# Refining a nanobody against a Sphingomonas DUF305 protein

The nanobody covered a compact patch near the C-terminus of its target, a DUF305 domain-containing protein from Sphingomonas. The patch comprised the last turns of a helix, where small alanines lay among larger polar and charged side chains, and the loop just beyond it.

Target sequence: MVGERGNWRVRVRKAVLSAIALAAIAGGTAVAQQSGHAGHRQPGGMIMQATPANPYPPAEMRMHERMMAAVGTDSTETWVRKMIEHHRGGIEMSQMVIRQTRDQKVRQMATKTVAMQQKEVAELNAWLRAHGKRAQ

Starting nanobody: QVQLVESGGGLVQPGGSLRLSCAASGSISSLYAIGWYRQAPGEQRESVASMFRGGSTHYADSVKGRFTISRDNAKNTVALQMNSLKPEDTAVYYCHAISIRSGEDYEYWGQGTQVTVSS

This is the structural model for those sequences.
Amino acid sequence: MVGERGNWRVRVRKAVLSAIALAAIAGGTAVAQQSGHAGHRQPGGMIMQATPANPYPPAEMRMHERMMAAVGTDSTETWVRKMIEHHRGGIEMSQMVIRQTRDQKVRQMATKTVAMQQKEVAELNAWLRAHGKRAQ
Amino acid sequence: QVQLVESGGGLVQPGGSLRLSCAASGSISSLYAIGWYRQAPGEQRESVASMFRGGSTHYADSVKGRFTISRDNAKNTVALQMNSLKPEDTAVYYCHAISIRSGEDYEYWGQGTQVTVSS
């Protein structure tokens, strides 16, 4: 997964990294956000709002945060831990489209994606356990 | 469900050898991995050796070159040959297996067998 936040669509002019799964939103504003545990939003970045046309940003943000935090004792374990969270994000978004789409082909593709990625998450966790590491 | 039963533990002097065996109630060729953990008094369990379904193996650094995991599919057993034993190898050794079904990983544990390395 490649991504930077902020004005992310505009600020990336450097080398393009091709990684697997490359991929897409008064008054509210007068309401003071409570300082505290439950009301805190992510600092520093844009809050990506879900819209009818793009309901996915909250799931994408959760996946990104969990991938960034997923670190092991070496690069091999780190890859395993990051792929678990990557797949869980894909599963979440696929489950969303399965519930909402009227397109039967997309539903079939997403259903297949969920099954495949669940199996891969289990295999990644099994690798962790077989190497004496805590599963994630 | 897979049941695992260990055997072969005992008392041995430093530098000696032991061979542990684990009998499984289900086919070990269908498991994702099968192998051995150990737990010394007051310590957490740690992985010792694993054999994956394809035959590849993993060993903890502390046992590499001294321990060898092997499998006998006809007898449905996995074994741990432990050579050049040291006092720090003293622990209860558990057979451990992992299966994967319907997108879930499941663990199975034996009852444990004591290995004591002492002069």

All structures and binding outcomes here were computed, and none was measured in an experiment. Numbering runs sequentially along each chain and follows no antibody scheme.

In the starting model, the binder's Y32 in CDR1 rested on target A126, and framework Y37 hydrogen-bonded to the backbone of target R129. In CDR2, S50, F52 and H58 covered target A130 and H131. In CDR3, I98 and I100 lay along the helix, while D105 and E107 formed salt bridges with target R129. Each variant was made from, and compared with, the best design up to that point, called the incumbent.

## Y32W

Y32W, in CDR1, was predicted to stabilize the complex greatly and became the incumbent. Tyrosine had contacted only target A126, whereas tryptophan also reached E123 and W127. An alanine leaves room on a helix face, and the broader indole ring probably filled it better. The pose shifted, and binder S47 gained a hydrogen bond to the backbone of target A130.

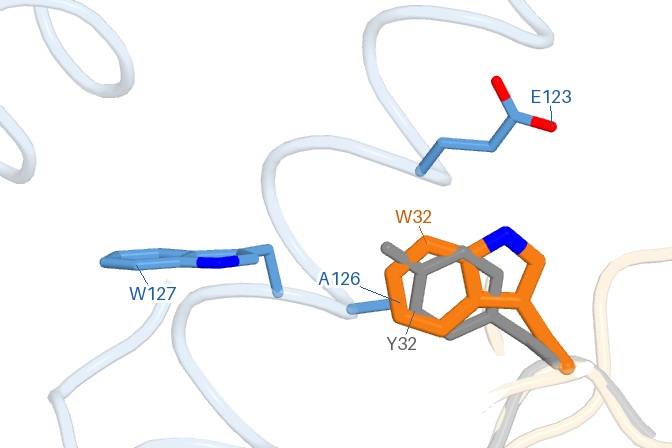
Y32W, with the old binder laid onto the new pose, shows the old side chain in gray, the new in orange and target E123, A126 and W127 in blue. Throughout, dashed lines are the polar contacts of just the one model drawn; the description keeps to bonds found in a majority of the models.

## D105M

With D105M in CDR3, predicted binding was sharply reduced, and the change was dropped. Aspartate had touched target A122 and paired with R129, a salt bridge that neutral methionine cannot make. That loss may have mattered in this background, but the variant could not be placed reliably enough to tell.

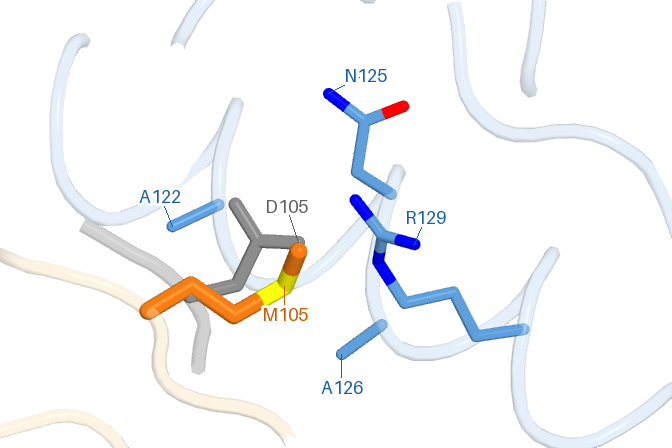
D105M is overlaid on the earlier pose, near target A122, N125, A126 and R129.

## F52R/G103Y/D105N

F52R/G103Y/D105N was predicted to impair binding severely and was discarded. It put a charge where the binder's F52 had covered target A130 and H131, added a ring where G103 had grazed Q118, K119 and A122, and neutralized a partner of R129. No dependable pose emerged, and the three effects could not be separated.

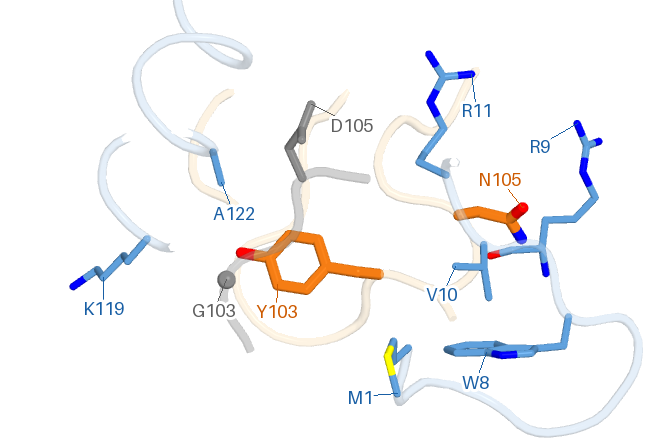
D105N and G103Y are overlaid on the earlier pose, with target residues including W8, K119 and A122.

## W32F/A33Q/S50N

The variant W32F/A33Q/S50N was predicted to destabilize the complex strongly, so the incumbent stayed. Phenylalanine offered less surface than the tryptophan spanning target E123, A126 and W127. The other changes enlarged small residues beside target A130, including the serine bonded to its backbone. Lost coverage and crowding were both plausible, though the pose was too uncertain to show either.

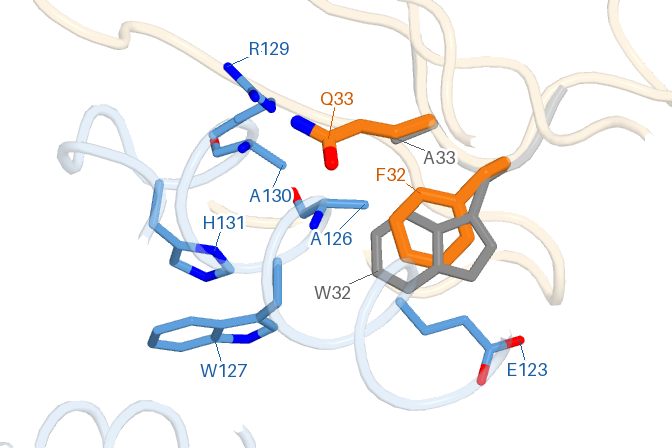
W32F and A33Q are overlaid on the earlier pose, near target E123, A126, W127 and A130.

## F52I

F52I, in CDR2, left predicted binding essentially unchanged and was not adopted. Isoleucine kept the contact with target A130 but gave up H131. As the pose shifted, binder Y37 left target G132, and S47 lost its hydrogen bond. The aromatic ring thus appeared dispensable.

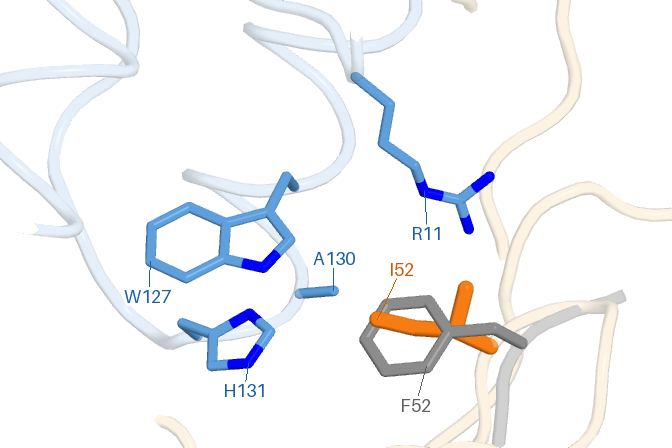
F52I is shown with target R11, W127, A130 and H131.

## I98L/R101L/D105L

Predicted binding fell steeply with I98L/R101L/D105L, which was set aside. These CDR3 changes reshaped the isoleucine lying over target A126, R129 and A130, replaced an arginine that had no stable contact, and removed a salt bridge to R129. Without a trustworthy pose, no single leucine could be blamed.

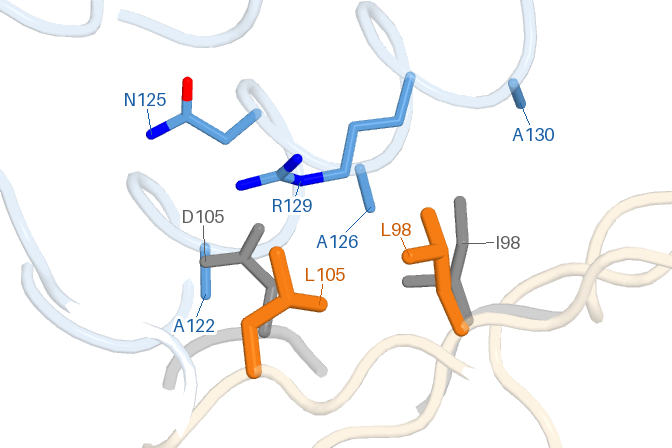
D105L and I98L are overlaid on the earlier pose, near target A122, N125, A126, R129 and A130.

## R101I

R101I made no clear difference to predicted binding, and arginine was retained. The pose moved, but neither side chain engaged the target consistently, suggesting that this CDR3 position contributed little.

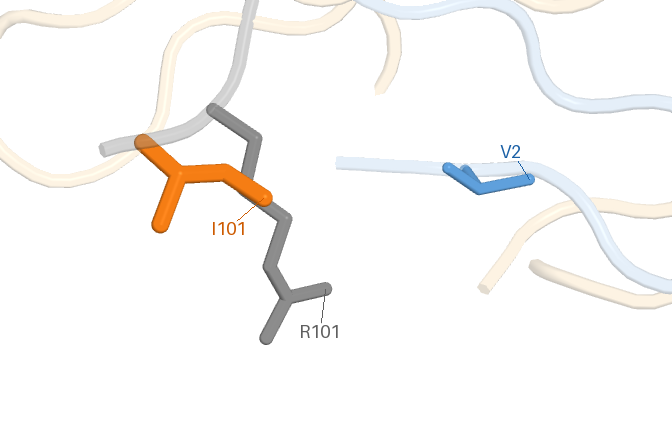
R101I is shown with target V2.

## H58N/E104K/D105M

H58N/E104K/D105M was predicted to improve binding and became the incumbent. In a shifted pose, the binder's M105 lay against target A122, N125, A126 and R129, and Y37 gained a further hydrogen bond to R129. N58 touched target H131 without histidine's hydrogen bond, while K104, like the glutamate before it, only brushed A122.

Methionine's flexible, nonpolar chain can cover an alanine and the carbon stem of an arginine, which may have offset the lost salt bridge. Yet D105M alone had been strongly unfavorable, so its effect seemed to depend on one or both accompanying changes.

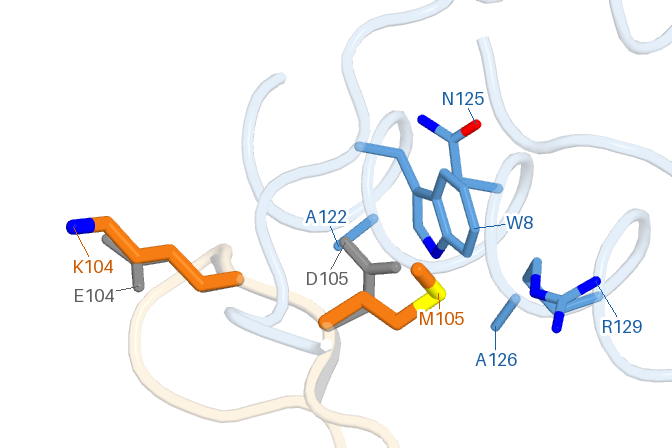
D105M and E104K are shown with the old binder laid onto the new pose, near target A122, N125, A126 and R129.

## F52I

On the new incumbent, F52I was predicted to stabilize the complex and was carried forward. Again isoleucine kept target A130 and released H131, and again binder S47 lost its hydrogen bond. These losses did not explain the gain. The compact side chain may have suited the altered pose, and its different result here showed why a neutral change can be worth retesting.

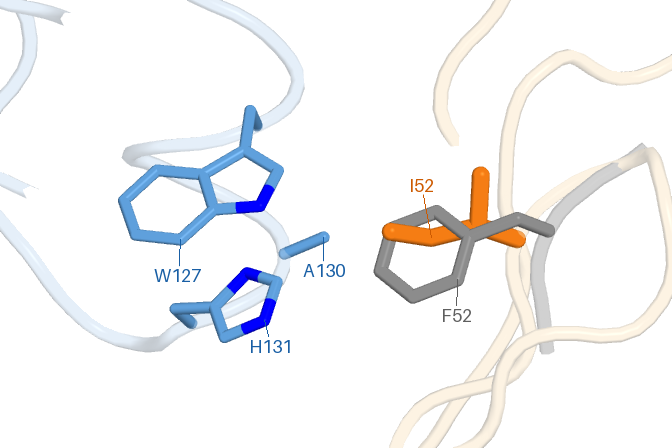
F52I is shown with target W127, A130 and H131.

## I98V/G103I/K104R

Predicted binding was reduced by I98V/G103I/K104R, and the incumbent stood. The shorter V98 held target A126 but no longer reached R129 or A130. Binder I103 met target Q118, I100 picked up A126, and R104 remained marginal. Thinner coverage at the center may have outweighed the additions, although I98V was not tried alone.

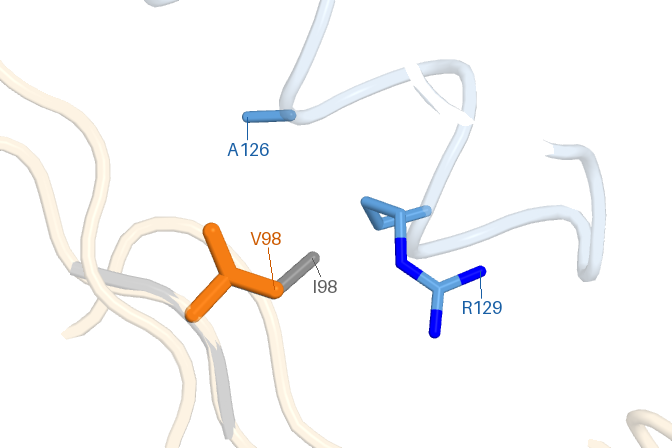
I98V is shown with the old binder laid onto the new pose, beside target A126 and R129.

## R53M/I100V/G103Y

R53M/I100V/G103Y was predicted to impair binding and was not kept. Binder position 53 made no lasting contact in either form, V100 preserved the contacts with target A122 and E123, and Y103 spread over A115, Q118 and K119. The contacts gave no clear reason for the decline. Valine may have fitted less snugly, or the loop may have needed glycine's flexibility.

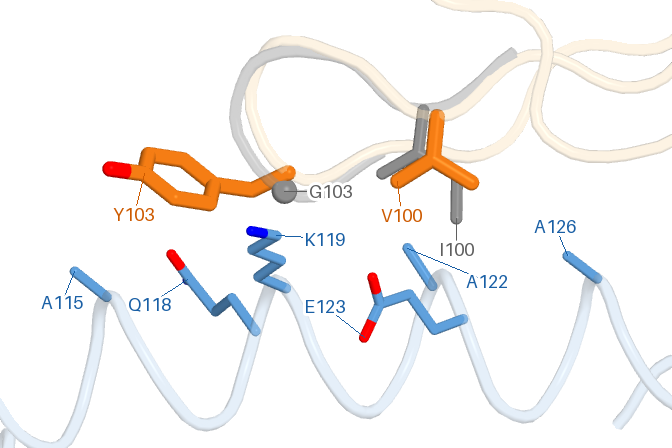
G103Y and I100V are shown with target A115, Q118, K119, A122, E123 and A126.

## N58R/I98L/G103D

The combination N58R/I98L/G103D was predicted to destabilize the complex and was rejected. The incumbent's N58 by now hydrogen-bonded to target H131, and arginine bonded to that residue's backbone instead. L98 kept isoleucine's partners, and D103 settled against target Q118 and K119. No obvious loss accounted for the result, though replacing the glycine may again have strained CDR3.

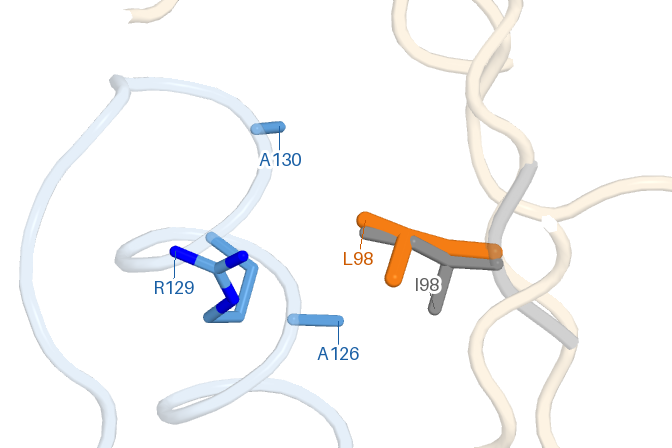
I98L is shown with target A126, R129 and A130.

## S50N

S50N, in CDR2, reduced predicted binding, so serine stayed. Asparagine kept the hydrogen bond to the backbone of target A130, but both it and binder I52 lost their close fit against that alanine. Binder Y37 and S47 gained hydrogen bonds to the backbone of target G132 and A130, respectively. Apparently these could not make up for the snug fit that a small residue allowed.

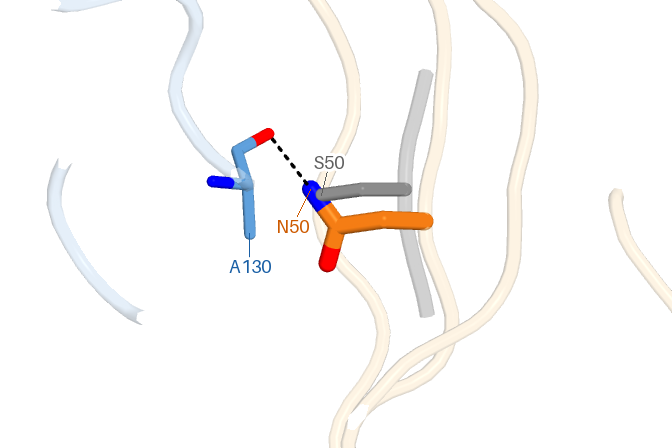
S50N is shown with target A130.

## I100R

I100R was predicted to impair binding heavily and was dropped. Isoleucine had covered target A122 and E123. Arginine might in principle have paired with that glutamate, but the variant yielded no credible pose. The site probably favored a compact nonpolar side chain over a long, charged one.

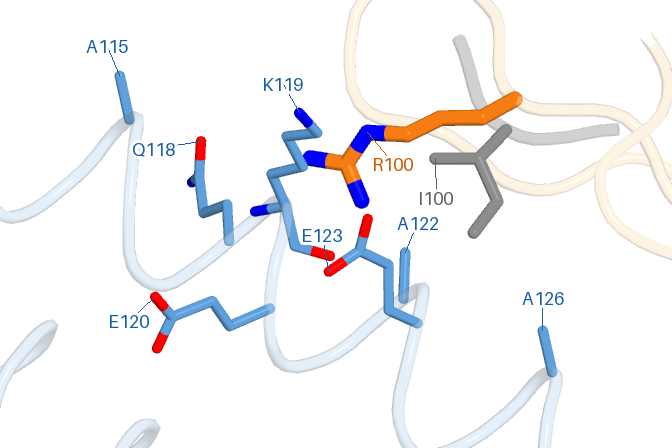
I100R is overlaid on the earlier pose, near target residues including K119, A122, E123 and A126.

## N58Q

With N58Q, predicted binding was about the same, and asparagine remained. The longer amide still touched target H131 but lost the hydrogen bond, suggesting that this bond added little.

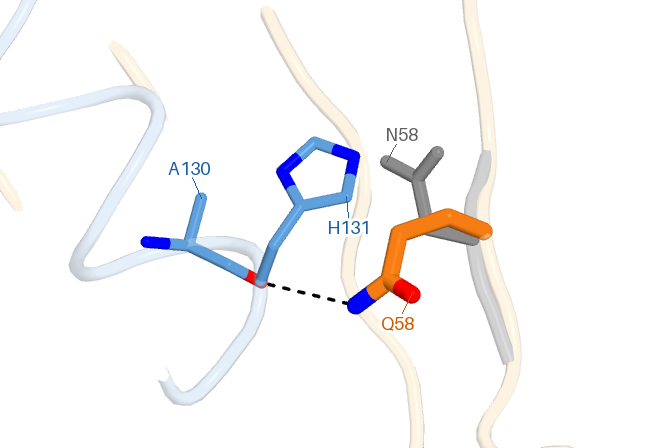
N58Q is shown with target A130 and H131.

## S50Q/N58D/I100E

S50Q/N58D/I100E was predicted to destabilize the complex markedly and went no further. It enlarged the serine beside target A130, placed a charge by H131, and put an acid where isoleucine had touched the acidic E123. Crowding or repulsion could have contributed, but the binder's placement was too doubtful to distinguish them.

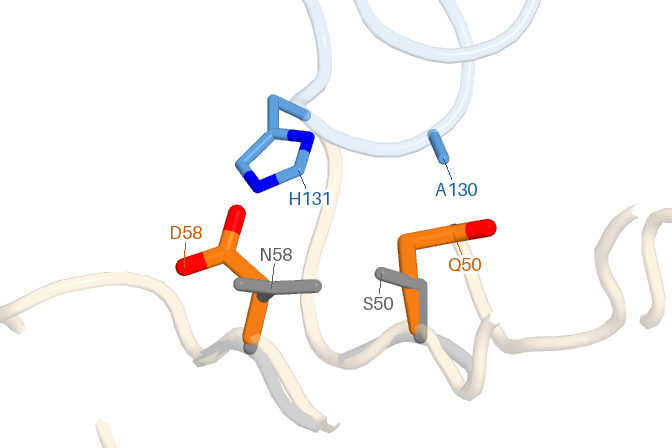
N58D and S50Q are overlaid on the earlier pose, near target A130 and H131.

## M105E

M105E greatly reduced predicted binding, and methionine was kept. Glutamate restored a salt bridge to target R129 but gave up methionine's close contacts with N125, A126 and R129. The pose shifted, and binder Y37 lost a hydrogen bond to R129. In this background, covering the helix seemed to be worth more than another charge pair.

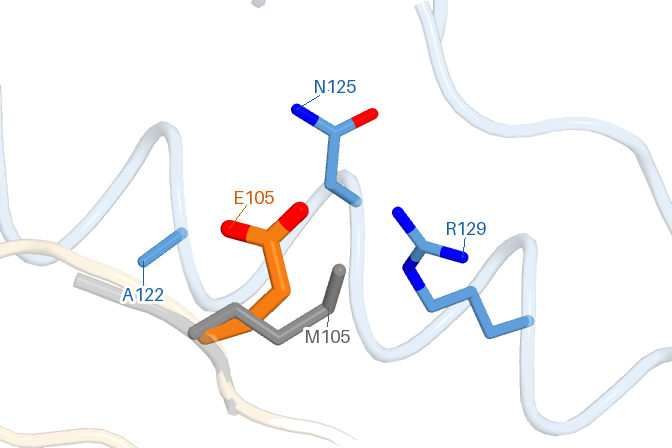
M105E is shown with the old binder laid onto the new pose, near target A122, N125 and R129.

## E107F

E107F, in CDR3, was predicted to impair binding drastically and was discarded. Glutamate had lain against target R129 and supplied its remaining salt bridge with the binder. Aromatic rings can stack on arginine, but no convincing pose was found, so the charge pair was probably important.

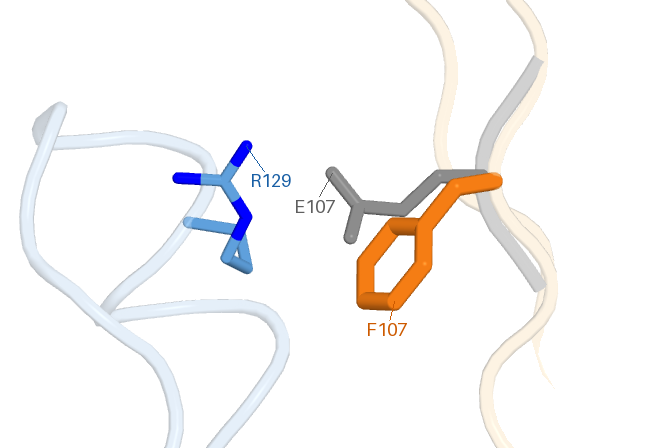
E107F is overlaid on the earlier pose, beside target R129.

## The final design

The best design overall carried Y32W/F52I/H58N/E104K/D105M. Its predicted binding was greatly improved over the start, and its interface was modelled with confidence.

Final nanobody: QVQLVESGGGLVQPGGSLRLSCAASGSISSLWAIGWYRQAPGEQRESVASMIRGGSTNYADSVKGRFTISRDNAKNTVALQMNSLKPEDTAVYYCHAISIRSGKMYEYWGQGTQVTVSS

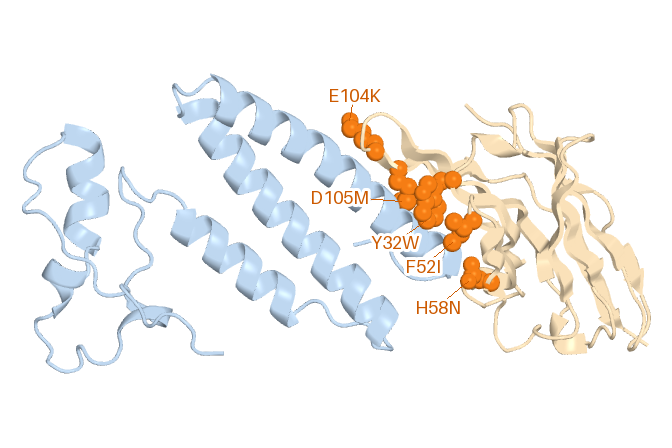
The whole final complex shows the target in pale blue, the binder in pale orange and the side chains that differ from the start as orange spheres.

## What this target wants from a binder

The predictions favored nonpolar cover along the target helix. Binder position 32 did best with a broad tryptophan over target E123, A126 and W127. Isoleucines at 98 and 100 covered the helix from A122 to A130. Methionine at 105 suited target N125, A126 and R129, but was favorable only once H58N/E104K accompanied it.

Target R129 was the polar anchor, held in the model by a salt bridge from binder E107, hydrogen bonds from Y37 and contact with H96. Around target A130, the predictions favored a small hydrogen-bonding serine at binder position 50 and, in the later background, isoleucine at 52. Position 58 accepted either amide beside target H131.

The predictions argued against enlarging binder S50, putting a charge at 100, exchanging M105 for an acid, or replacing E107 with an aromatic ring. Every variant that replaced G103 also fared worse, although each carried other changes. Extra hydrogen bonds and peripheral contacts did not improve predicted binding when they came at the expense of a close fit around target A126, R129 and A130.